The target is a ParB-like partition protein from Actinomycetes.

Target sequence: MLSAGHARALLSLEDPEAQDRLATRIVAEGLSVRAVEEIVAMGEEGPRRTPPRGPRATSPALHKLAARLSDQFDTRVKVDMGRSKGKITVEFASIEDLERIVAVMTASETASSPG

Starting binder sequence: SSLAEAIYEAVRRALRKVGRIMEKNRERLAPFSGLENPTLEIDFEYDEDTGEIKPEVKFDNEEFNRFWREAAAELQ

All structures and binding effects described here come from computational prediction, not from laboratory measurement.

## Variant 1

The binder takes K to M at position 17 and S to A at position 33. Its predicted interface is about as good as that of the starting design, which remains the running best. Neither site, in the first helix and a loop respectively, makes lasting contact with the target before or after.

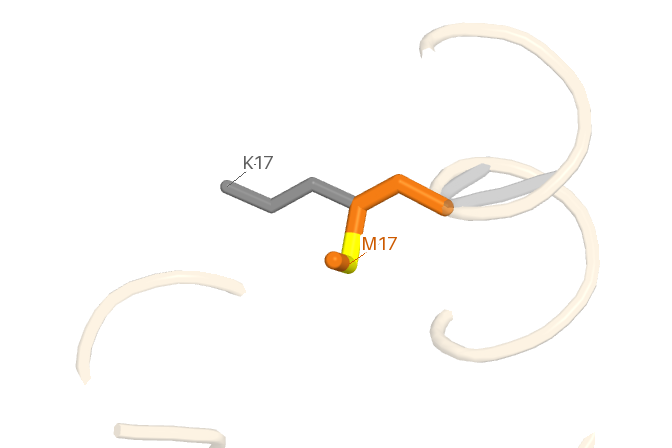
K to M at position 17, with the old side chain gray and the new one orange; target residues, blue in close-ups, are too distant to appear. Throughout, dashed lines are the polar contacts of just the one model drawn; the text goes by what most predictions agree on, which may be fewer bonds.

## Variant 2

A to R at position 4, L to K at 15, I to T at 42 and D to Q at 43 are together expected to weaken binding severely. The complex cannot be modelled reliably, so the new contacts are unknown. Binder L15 normally rests against target F73, V102 and M105, and a charge in that hydrophobic patch is a plausible cause, though the other substitutions may contribute.

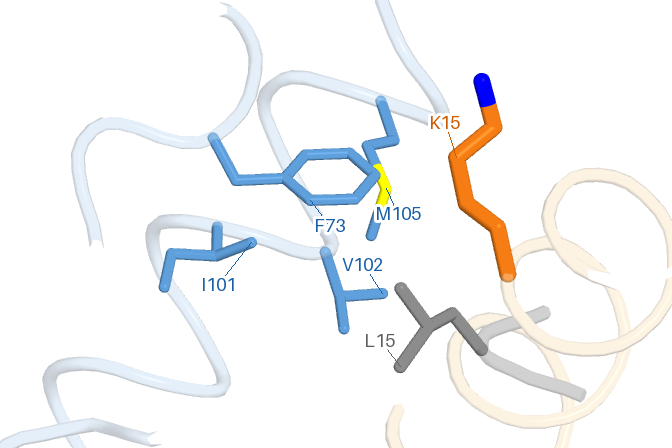
L to K at position 15, with target F73, I101, V102 and M105.

## Variant 3

Here V to I at position 18 and K to R at 54 are examined. Predicted binding is essentially unaffected, and neither is kept. On the first helix, I18 meets target L98 and V102 just as valine does, so the extra carbon seems to fit without benefit. Position 54, on the second strand, stays clear of the target.

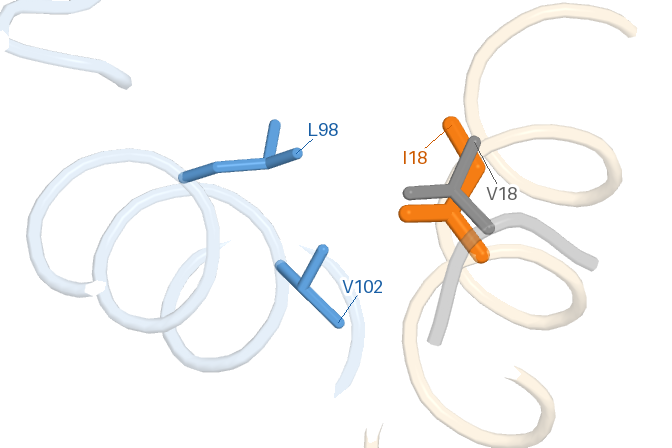
V to I at position 18, with target L98 and V102.

## Variant 4

For R to M at position 12 and F to Q at 59, the prediction is a loss of affinity. Binder M12 keeps target M105 and reaches F73, but gives up E109. In the loop, F59 lies against target F92 and L98, whereas Q59 makes no stable contact. Losing this aromatic cover may matter, as may losing the positive charge near E109.

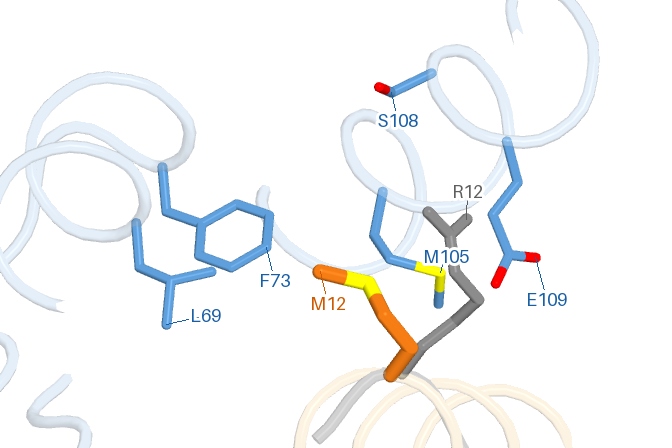
R to M at position 12, with target F73, M105 and E109.

## Variant 5

With R to I at position 12, R to Q at 16, and F to Y at both 32 and 64, the binder is predicted to underperform the running best. I12 retains only target M105, and Q16 replaces the salt bridge to target E109 with a hydrogen bond. Both tyrosines merely graze target I95, which the phenylalanines cover. Weaker charge pairing and hydroxyls beside a nonpolar residue are both possible costs.

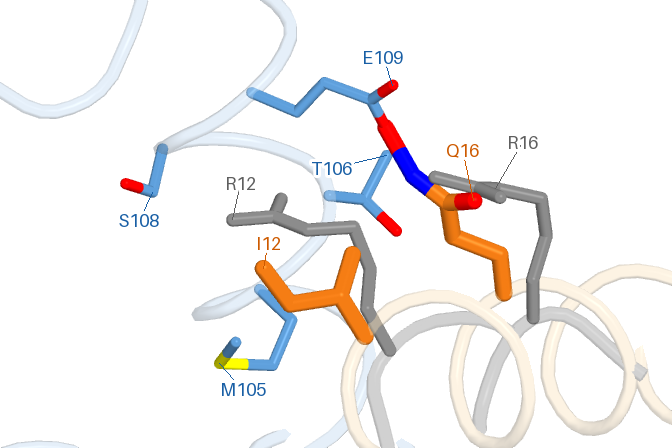
R to I at position 12 and R to Q at 16, with target M105 and E109.

## Variant 6

This variant combines S to G at position 2, L to F at 35, F to E at 44 and E to R at 45. Its predicted interface is worse than the running best's. On the binder's first strand, E44 keeps the backbone hydrogen bond to target G86 and contact with I88, but loses the ring's packing against M81, G86 and K87. Binder R45 draws away from target K85, perhaps through charge repulsion. Closer packing of binder F35 against target F92 and I95 does not compensate, and position 2 makes no contact.

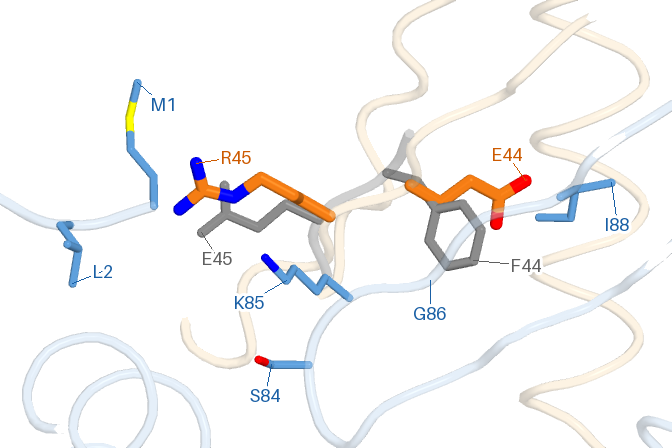
F to E at position 44 and E to R at 45, with the old binder superposed on the new pose, near target S84, K85, G86 and I88.

## Variant 7

V to I at position 11 and F to K at 44 are expected to weaken binding. Binder I11 contacts target I88 in place of M105. K44 retains the backbone bond to target G86 but none of the phenylalanine's packing. With either charge at position 44 faring poorly, the site probably prefers a hydrophobic group, although neither variant isolates it.

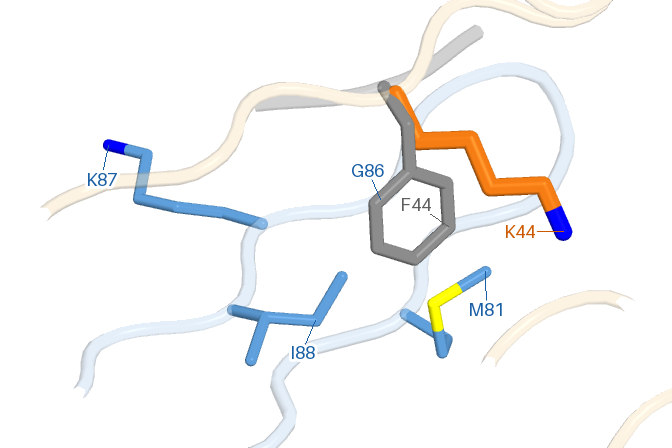
F to K at position 44, with target M81, G86, K87 and I88.

## Variant 8

The substitutions are L to P at position 15 and F to M at 44. Modelled binding is greatly diminished. Binder P15 touches only target M105, which loses its contacts with binder Y8, V11 and R12. Proline lacks a backbone NH and likely distorts the helix. Binder M44 covers target G86 and I88 but misses M81 and K87.

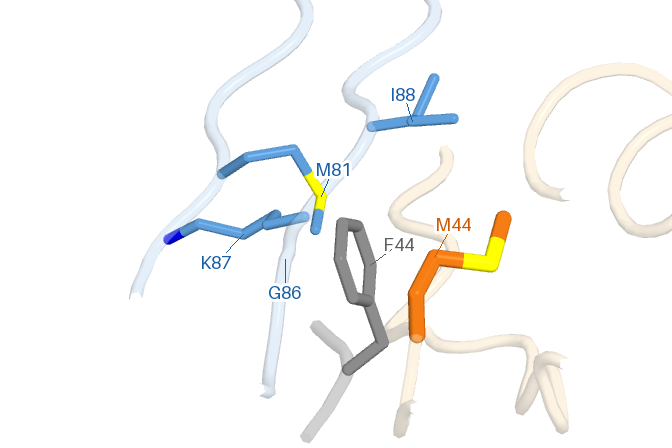
F to M at position 44, with target M81, G86, K87 and I88.

## Variant 9

For E to K at position 27 and D to S at 60, affinity is predicted to stay about level, and neither is kept. These helix and loop sites have no persistent target contact in either form, which probably explains why the charge changes matter so little.

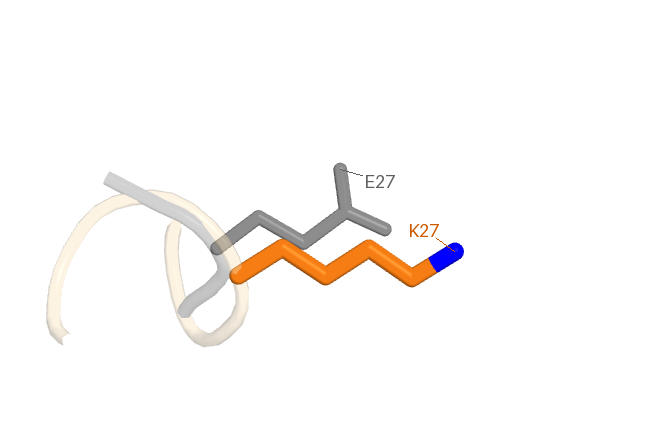
E to K at position 27, with no target residue near enough to show.

## Variant 10

With V to L at position 11, L to M at 15, V to I at 18 and K to R at 54, the binder is predicted to roughly match the running best, which stands. Binder L11 adds target L69, F73 and I88 to its M105 contact, and M15 adds target I101. Positions 18 and 54 behave as in variant 3. This helix face appears to accept other hydrophobic side chains, but broader contact brings no evident gain.

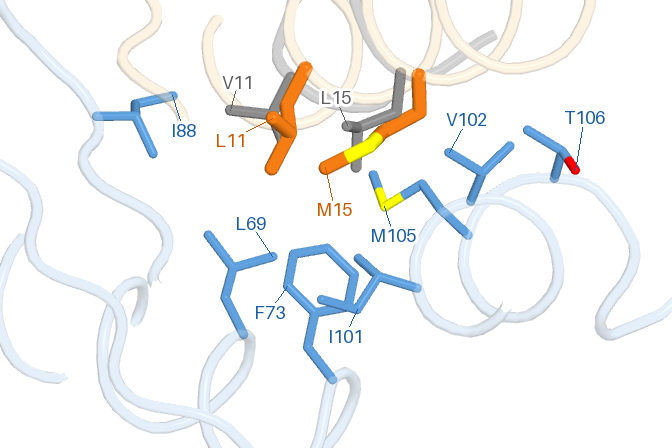
V to L at position 11 and L to M at 15, with target L69, F73, I88, I101, V102 and M105.

## Variant 11

L to N at position 3 and L to G at 40 give a predicted interface worse than the running best's. Binder N3 loses target P55 and A57, and G40 has no side chain to cover target V90 and F92. The strand pairing also slips: position 40 now hydrogen-bonds to target F92 instead of V90, and binder I42 bonds to V90. L40 may therefore help hold the strands in register.

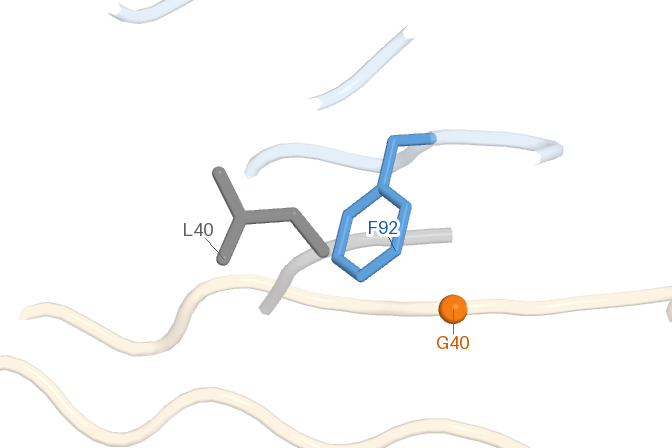
L to G at position 40, with the old binder superposed on the new pose, beside target F92.

## Variant 12

A to E at position 4, L to V at 15, L to K at 40 and Y to V at 46 are expected to weaken binding. Binder E4 settles against target A61, but the shorter V15 no longer reaches target F73. K40 keeps its backbone bond to target V90 while packing only against F92, bringing charge to a nonpolar site. V46 loses the tyrosine's contact with target P55 and backbone bond to S84. Any of these losses could contribute.

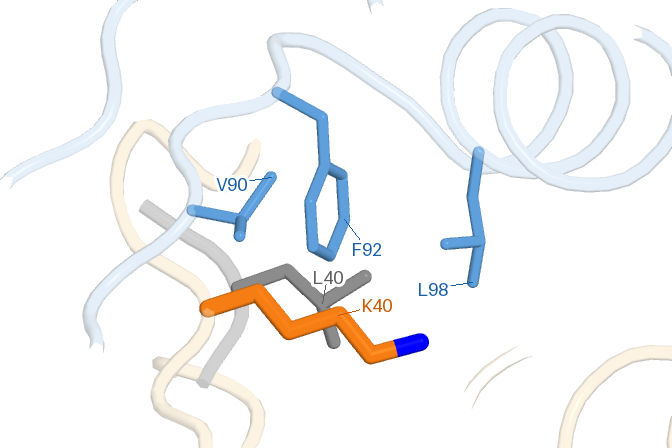
L to K at position 40, with target V90, F92 and L98.

## Variant 13

Here I to V at position 7, E to R at 36, P to A at 38 and E to A at 48 are examined. Predicted binding is enhanced, and all four pass into the new running best. Where I7 meets only target L65, the smaller V7 also reaches L62 and I88. Binder L3 gains target L62 and V11 gains F73 and I88, although binder Y8 loses R68 and Q72. The helix may be seating more snugly.

Binder A38 preserves proline's backbone bond and packing with target F92, R36 only brushes target A93, and position 48 stays out of contact. No single substitution can be credited.

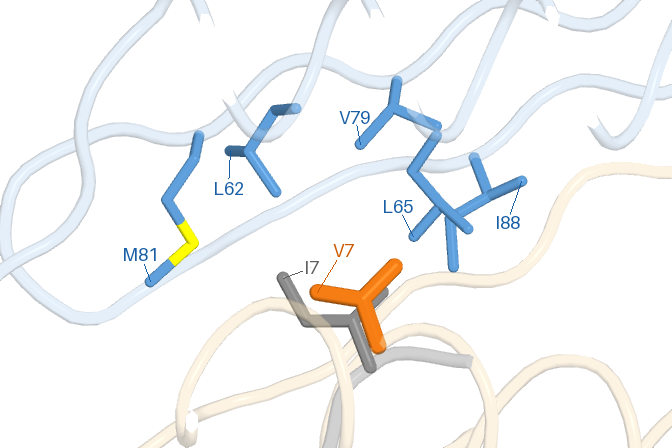
I to V at position 7, with target L62, L65, V79, M81 and I88.

## Variant 14

For L to I at position 35 and D to P at 43, the prediction is a gain of affinity, and both join the running best. The contacts do not explain it. In the loop, I35 touches target F92 and I95 more lightly than leucine does. P43, like aspartate, only skims target G86 and K87, and binder E41 loses a salt bridge to K87. Proline might stiffen the strand in a suitable shape, but that is conjecture.

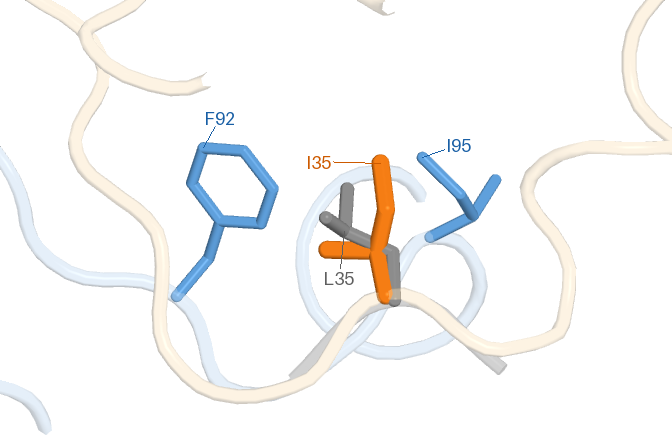
L to I at position 35, with target F92 and I95.

## Variant 15

With L to Q at position 40 and E to Q at 45, the binder is predicted to fall far below the running best. Q45 still contacts target K85, though without a complementary charge. Q40 retains the backbone bond to target V90 and contact with F92, but stops packing against V90. Together with the glycine and lysine variants, this suggests that position 40 needs hydrophobic bulk as well as backbone pairing.

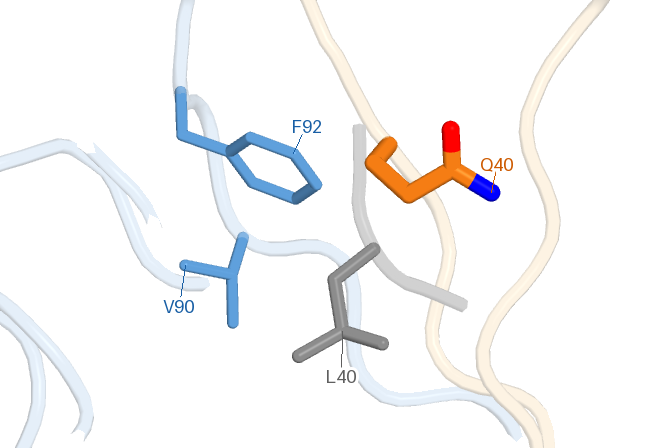
L to Q at position 40, with target V90 and F92.

## Variant 16

L to Q at position 3, I to N at 42, P to G at 43 and F to M at 64 yield a predicted interface far worse than the running best's. Binder Q3 trades packing against target L62 and M81 for a hydrogen bond to T58. N42 loses both the backbone bond and packing with target I88, and binder A38 loses its bond to F92. A polar residue beside a flexible glycine plausibly loosens the strand. In the second helix, M64 keeps target I95 but loses L98.

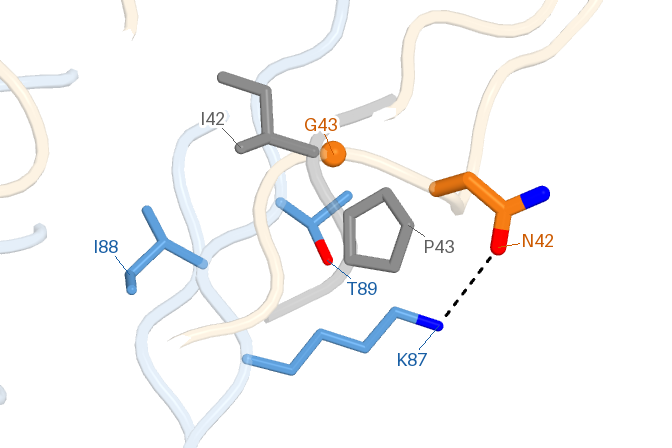
I to N at position 42 and P to G at 43, with the old binder superposed on the new pose, near target K87, I88 and T89.

## What the target asks of a binder

The best design overall is variant 14, predicted to bind far better than the start. It carries V7, I35, R36, A38, P43 and A48.

Final sequence: SSLAEAVYEAVRRALRKVGRIMEKNRERLAPFSGIRNATLEIPFEYDADTGEIKPEVKFDNEEFNRFWREAAAELQ

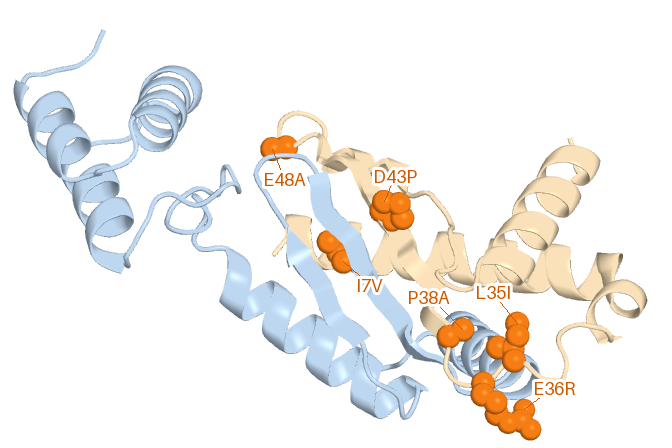
The final complex, with the target pale blue, the binder pale orange and the substituted side chains as orange spheres.

The predictions favor a binder strand that pairs with the target's, bonding positions 38, 40, 42, 44 and 46 to target F92, V90, I88, G86 and S84. They favor hydrophobic side chains along it, especially L40, I42 and F44.

On the first helix, they favor nonpolar residues at 3, 7, 11, 15 and 18, covering the target surface from L62 and L65 through F73 to L98 and M105. Valine suffices at 7, while 15 appears to need the reach of leucine or methionine. Binder F32, F59 and F64 cover the patch formed by target F92, I95 and L98. At the margins, binder R12 and R16 pair with target E109, and R26 with E99.

The changes to avoid are polar or charged groups at these hydrophobic sites, proline in the middle of the helix and glycine in the pairing strand. Since every variant combines substitutions, these preferences remain inferences at the level of single residues.